# A nanobody against an Alistipes nitroreductase, mutation by mutation

The target was a nitroreductase family protein from Alistipes.

Target sequence: MGRRRHQPPRQDRLTAPSALALYPVRVYAFFAEGVYRYDARTHKLVRVLEGDRRKLTGMQDFVFAAPLNLVYLADRTVYEGRNIPAEHVRYLCGQDAAGYAENVNLYTAGHGLRSITRGSVPEAELLAALGLEPARWFVALAQTVGK

Starting nanobody, numbered sequentially rather than by an antibody scheme: QVQLVESGGGSVQAGGSLRLSCAASGNTVDLIIRGWFRQAPGKEREGVAALFSIIGFPYYADSVKGRFTVSLDNAKNTVYLQMNSLKPEDTALYYCAAIGFKNVFFSLDASEYDYWGQGTQVTVSA

Predicted complex (target, then binder):
């Protein structure tokens, strides 16, 4: 889908705007039953792991008990050939992830839920469980949603 | 209890548009997936669209992709189905449905949905 804004705003509201319109961030939802990734091409939540893997998304007991944990994983290869320093890539991905997280914050405020954005994730273990290469992927943000 | 109420059904000629609404009330804090289903006479109920409402990610059946749009108005706790370029085969009783926080499967499978509305009729004439 065309990402220039300019593109007549279509059915695009499901995603936050992306810096440079590159959309490096993939959203993973961790439930007690399993882990799902949103696939924008098919518009599906695809189950990628079975079972309770919420321990992979944080280091505190409230994370393990929360009904939903979101992890925003960024694909560095989206920036290949753009001559952007690695630190700036992380900054841009953090901005993109924060846009998604703010949509969640607005939803939770309107529905009597609570959400907490987090940076502390056992990243090596998380990426290994998902089969993702740490040279390519990193955690831009995590977010816990509960009652 | 969660209560879902559809509105906006009616009759329209092929090529026309309708917008269905689904207002939710009651203990709605837990609703994380909002879906639309339809059932034509003599057919099984089929999924049309769904929305992972917390982050606003939609899913559409192949038969409606590009013509229908699902959206959420948080302030009114109302989900909409905008139906454009309607065809006679879209004629059906349309239901809204929802999945609570305990159910973790995002799907157009009716058996996964916890709460259902009563339905609103959409009739598309040739």

Nothing here was tested at the bench: all structures and effects on binding are computer predictions.

## CDR3 and the surface around target F31 and P67

Step 1, F101L+V104I+F106Y, came out behind the starting design in the prediction. In the original CDR3, F101 lay against target P67, L68 and L113, V104 touched target F31, and F106 met target K44 and L45. The mutations kept this loop largely hydrophobic, yet the variant could not be placed reliably, leaving the cause unclear. The start remained the incumbent, the best design so far.

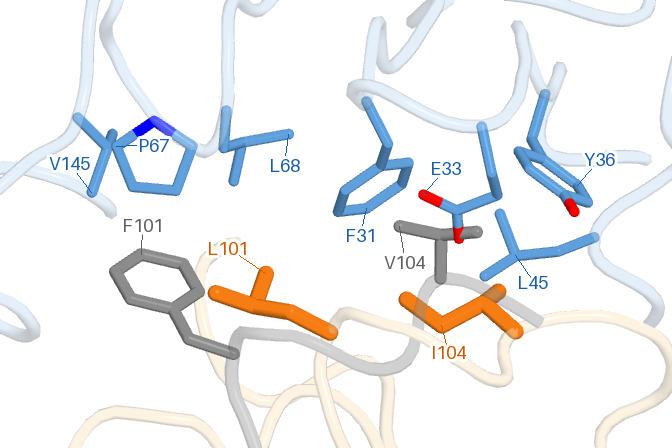
F101L and V104I near target F31, P67 and L68, with old side chains in gray, new ones in orange and target residues in blue. The close-ups each come from a single predicted structure, whose polar contacts are dashed; some don't hold up in repeat predictions, and the text doesn't count them.

Step 2 tried V29S+F57V+F101L+F106I and also fell behind. Three binder rings became smaller aliphatic groups, including F57 in CDR2, which had reached target L14, V27, Y38 and Y100. Lost hydrophobic surface is a possible cause, though there was no dependable pose to check.

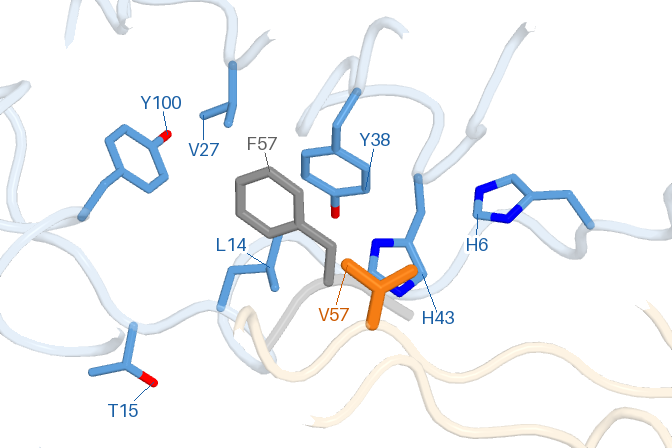
F57V beside target L14, V27, Y38 and Y100.

In step 3, I32V+F101L+K102E+V104I came out far ahead in the prediction and became the incumbent. Binder L101 kept target P67 and L113 and added G146, while I104 reached target L68 as well as F31, though the backbone hydrogen bond to target Y36 was gone. E102 leaned on target P67, where the lysine had found no steady partner. In CDR1, the shorter V32 let go of target F31, which binder F106 picked up.

The nonpolar side chains seem to have shared out this surface more favorably. Since F101L and V104I also appeared in step 1, the mutations accompanying them evidently mattered.

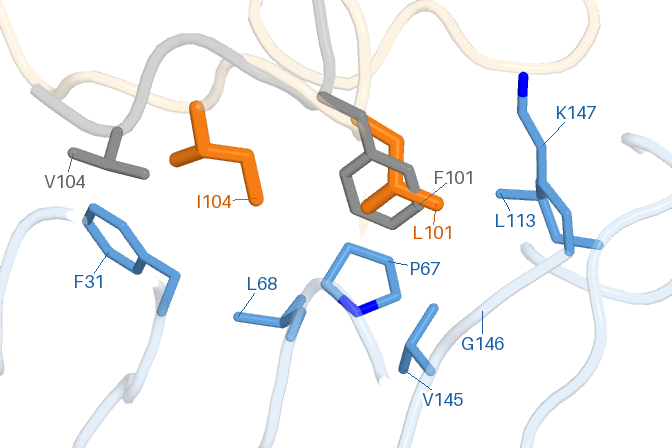
F101L and V104I among target F31, P67, L68, L113 and G146.

## The loops facing target K147, Y107 and L45

Step 4, D30L+L31I+F52E+Y59W, landed far behind. It removed the salt bridge from CDR1's D30 to target K147 and put a carboxylate where CDR2's F52 had touched target L68. Either could be costly, since charges are hard to bury against leucine, but no trustworthy complex emerged to tell them apart.

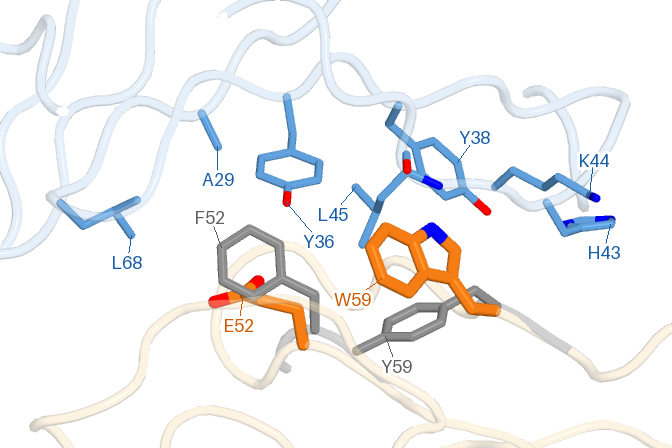
Y59W and F52E, laid onto the earlier design's pose, near target K44, L45 and L68.

With V29S+F106Y, step 5 came out behind the incumbent. Binder V29 had rested on target H111 and G112, whereas serine only grazed that area. F106 had touched target A29, F31, Y36 and L45, and tyrosine kept only L45. The backbone hydrogen bond from binder P58 to target Y38 also disappeared, so contacts may have been lost without enough in return.

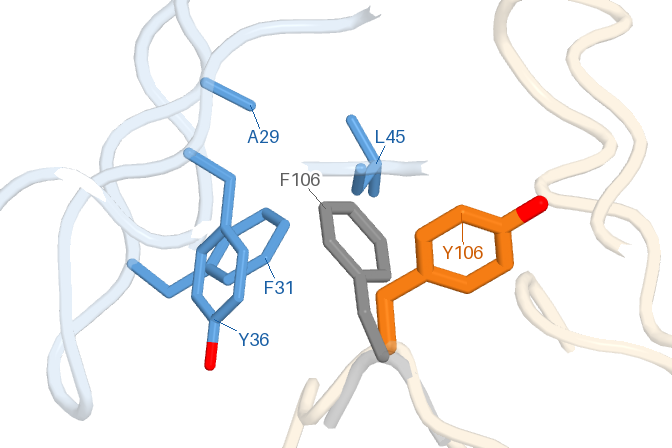
F106Y beside target A29, F31, Y36 and L45.

The prediction put step 6, T28P+G56D+I104V+F106R, far behind. Binder T28 and G56 had scarcely met the target, but I104 and F106 both lay against target F31. Shortening one and charging the other plausibly suited that nonpolar patch poorly, although the variant's placement was too uncertain to confirm it.

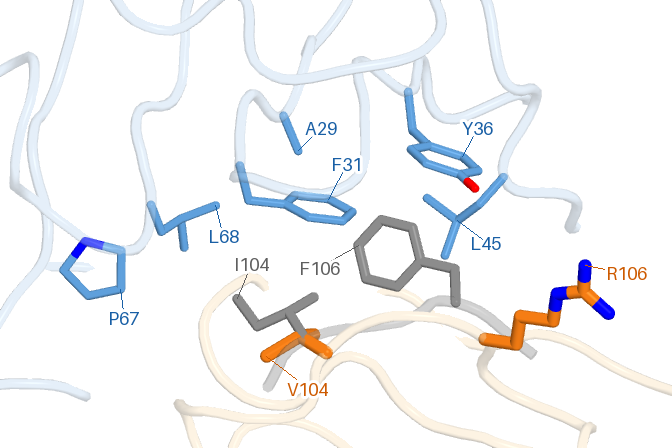
F106R and I104V, overlaid on the earlier pose, with target F31, Y36, L45 and L68.

Step 7 introduced L31F+S53L+L101Q, which trailed by a wide margin. Binder S53 had hydrogen-bonded to target Y107, as had the backbone of L31. Leucine at 53 has no hydroxyl to offer, and glutamine at 101 brings a polar amide to a position that had faced target P67 and L113. Without a credible pose, both remain only suspects.

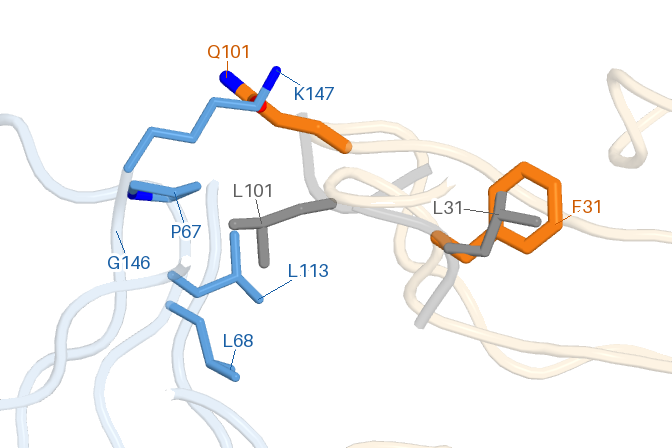
Binder mutations L101Q and L31F, laid onto the earlier pose, near target P67, L113 and K147.

F105T+F106Y, step 8, came out behind in the prediction. Binder T105 made a hydrogen bond to target E33, a natural pairing of hydroxyl and carboxylate where a ring had merely rested. However, Y106 again kept only target L45, and binder F57, Y59 and E102 lost target L14, L45 and P67, respectively. New contacts from F52 to target F31 and Y59 to target K44 apparently did not compensate.

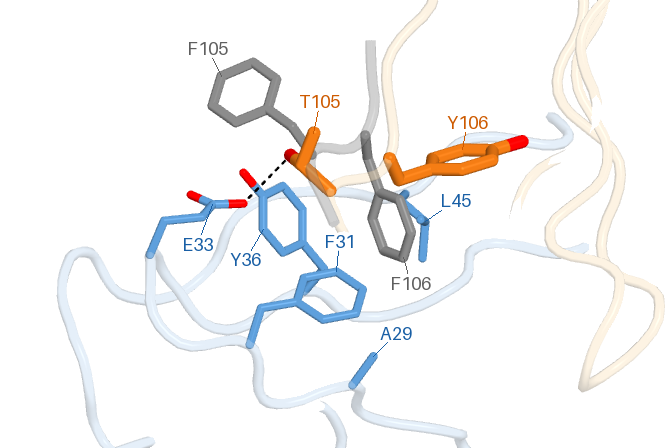
F106Y and F105T near target F31, E33, Y36 and L45.

## CDR2, CDR3 and the target's strands

Step 9, G56T+P58F+E102W+I104F, finished far behind. Binder E102 had touched target P67, I104 had fitted against target F31 and L68, and P58 had bonded through its backbone to target Y38. Every replacement added bulk, so crowding is a reasonable guess, but the prediction settled on no clear arrangement.

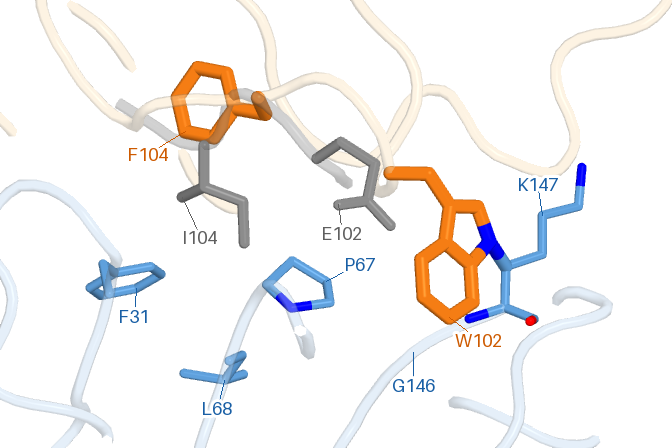
I104F and E102W beside target F31, P67 and L68.

Step 10 combined V29I+F52L+S53G+F106W and likewise came out far behind. It deleted the serine side chain at target Y107, shrank the residue touching target L68, and enlarged the ring that had sat by target F31 and L45. The resulting pose was unreliable, and no single mutation can be blamed.

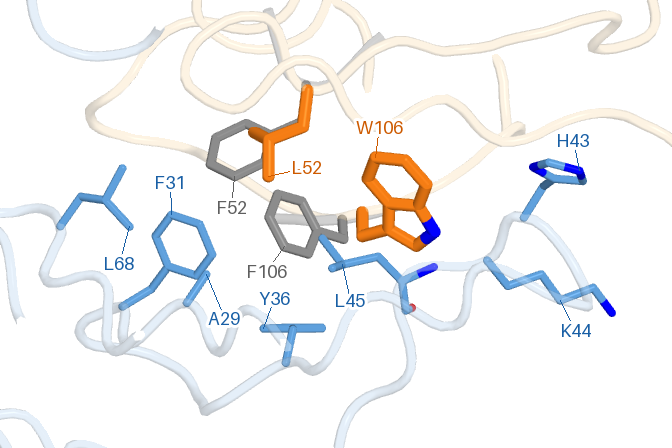
F106W and F52L with target F31, Y36, L45 and L68.

In step 11, I55T+L101I fell far behind the incumbent. Binder I55 had contacted the target's V104, and threonine is smaller and more polar. Isoleucine at 101 branches closer to the backbone than leucine and might fit less well at target P67, L113 and G146. No firm structure was available to support either idea.

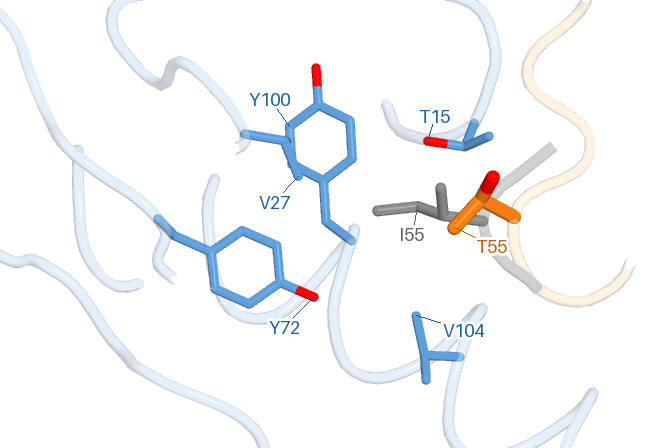
I55T, superimposed on the earlier pose, near target V27, Y100 and V104.

F57I+P58A left step 12 far behind in the prediction. Binder F57 had spanned target L14, V27, Y38 and Y100, next to P58's backbone hydrogen bond to target Y38. Losing the ring and the rigid proline together may have unsettled CDR2 in this design, whose position on the target remained unresolved.

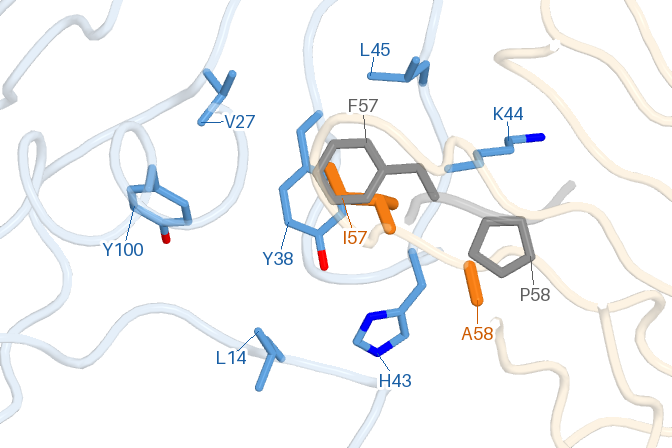
F57I and P58A beside target L14, V27, Y38 and Y100.

Step 13, V29S+F105T+F106Y, came out ahead and replaced the incumbent from step 3. Binder T105 both hydrogen-bonded to target E33 and nestled against it, and F52 gained target F31. S29 only brushed target H111 and L113, and Y106 retained just target L45.

Adding F105T to step 5, or V29S to step 8, had thus reversed the outcome. The contacts resembled those of the two pairs and do not clearly explain why, but they show that judging a combination by its parts can mislead.

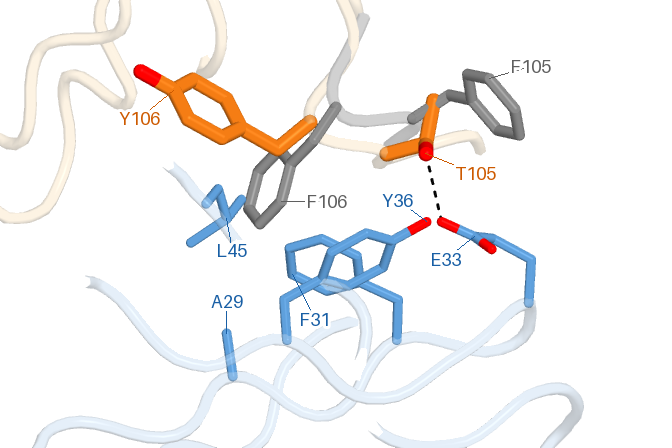
F106Y and F105T with target A29, F31, E33 and L45.

Step 14 made F52Q+Y106W and dropped far behind. Binder F52 had been lying against target F31 and L68, and Y106 against target L45. Glutamine is probably a poor partner for those oily residues, and tryptophan may have been too large, though the complex could not be modelled with confidence.

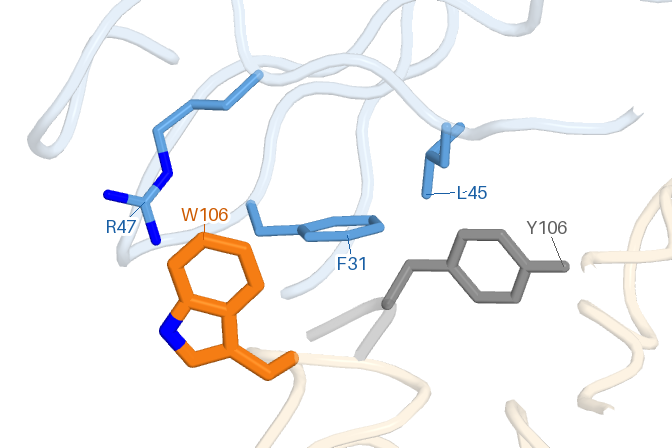
Y106W, laid onto the earlier pose, near target F31, L45 and R47.

## CDR2 around target R13, Y38 and H43

The prediction placed step 15, G56N+F57I, ahead, and both mutations were carried forward. The pose shifted: binder I57 lay against target Y38, K44 and L45, leaving the ring's former partners V27 and Y100, while N56 skimmed target R13. Binder F52 gained target L45, and Y106 gained target K44 and a hydrogen bond to the L45 backbone, which a phenylalanine side chain could not make.

These gains apparently outweighed the loss of backbone hydrogen bonds from binder L31 and P58, and of I55's contact with target V104. F57I had also appeared in step 12, so context again seemed to matter.

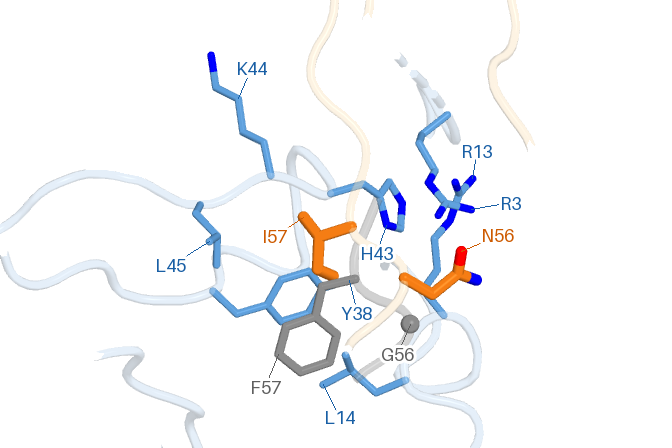
F57I and G56N near target R13, Y38, K44 and L45.

Step 16, F52I+P58A+G100R+Y113F, came out ahead in the prediction and took over as incumbent. Binder I52 only grazed target F31 and L45, A58 stayed marginal, and R100 and F113 in CDR3 had no steady target partner. Elsewhere, L101 gained target V145 and Y106 a backbone hydrogen bond to target E33, while I57 and Y106 lost target K44. The benefit may therefore have been indirect. Proline was perhaps easier to give up now that its bond to target Y38 was already gone.

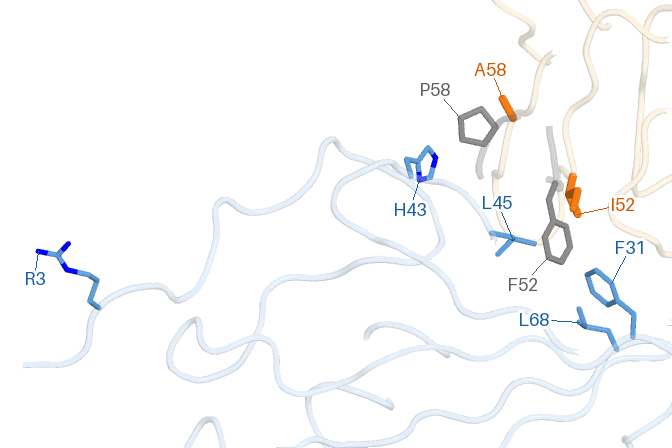
F52I and P58A beside target F31, H43, L45 and L68.

## The whole interface

The design from step 16 was the best overall, far ahead of the start and with a confidently predicted interface. It carried V29S+I32V+F52I+G56N+F57I+P58A+G100R+F101L+K102E+V104I+F105T+F106Y+Y113F.

Final sequence: QVQLVESGGGSVQAGGSLRLSCAASGNTSDLVIRGWFRQAPGKEREGVAALISIINIAYYADSVKGRFTVSLDNAKNTVYLQMNSLKPEDTALYYCAAIRLENITYSLDASEFDYWGQGTQVTVSA

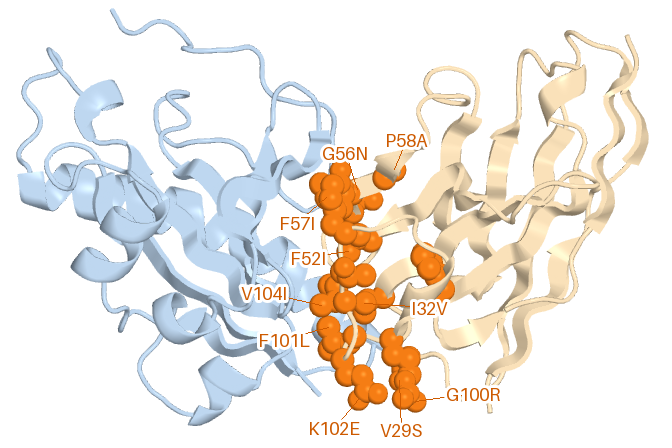
The final complex, with the target in pale blue, the binder in pale orange and side chains that differ from the start as orange spheres.

Against this target, the predictions favor a core of medium-sized aliphatic side chains. In CDR3, that means L101 against target P67, L113, V145 and G146, and I104 against target F31 and P67. In CDR2, it means I54 against target L68, V104, Y107 and V145, I55 against target L14 and L70, and I57 against target L14, Y38 and L45.

Around that core, they favor matched polar partners: an acid at binder 30 for target K147, a small hydroxyl at 53 for target Y107, threonine at 105 for target E33, and tyrosine at 106 to lie on target Y36 and L45 and bond to the L45 backbone. Mutations always came in groups and I54 was never varied, so these preferences are inferences that apply best as a set.

The predictions argue against polar or charged replacements at binder 52, 55 and 101, arginine or tryptophan at 106, phenylalanine at 104, and giving up D30 or S53. Each appeared only in designs that came out far behind.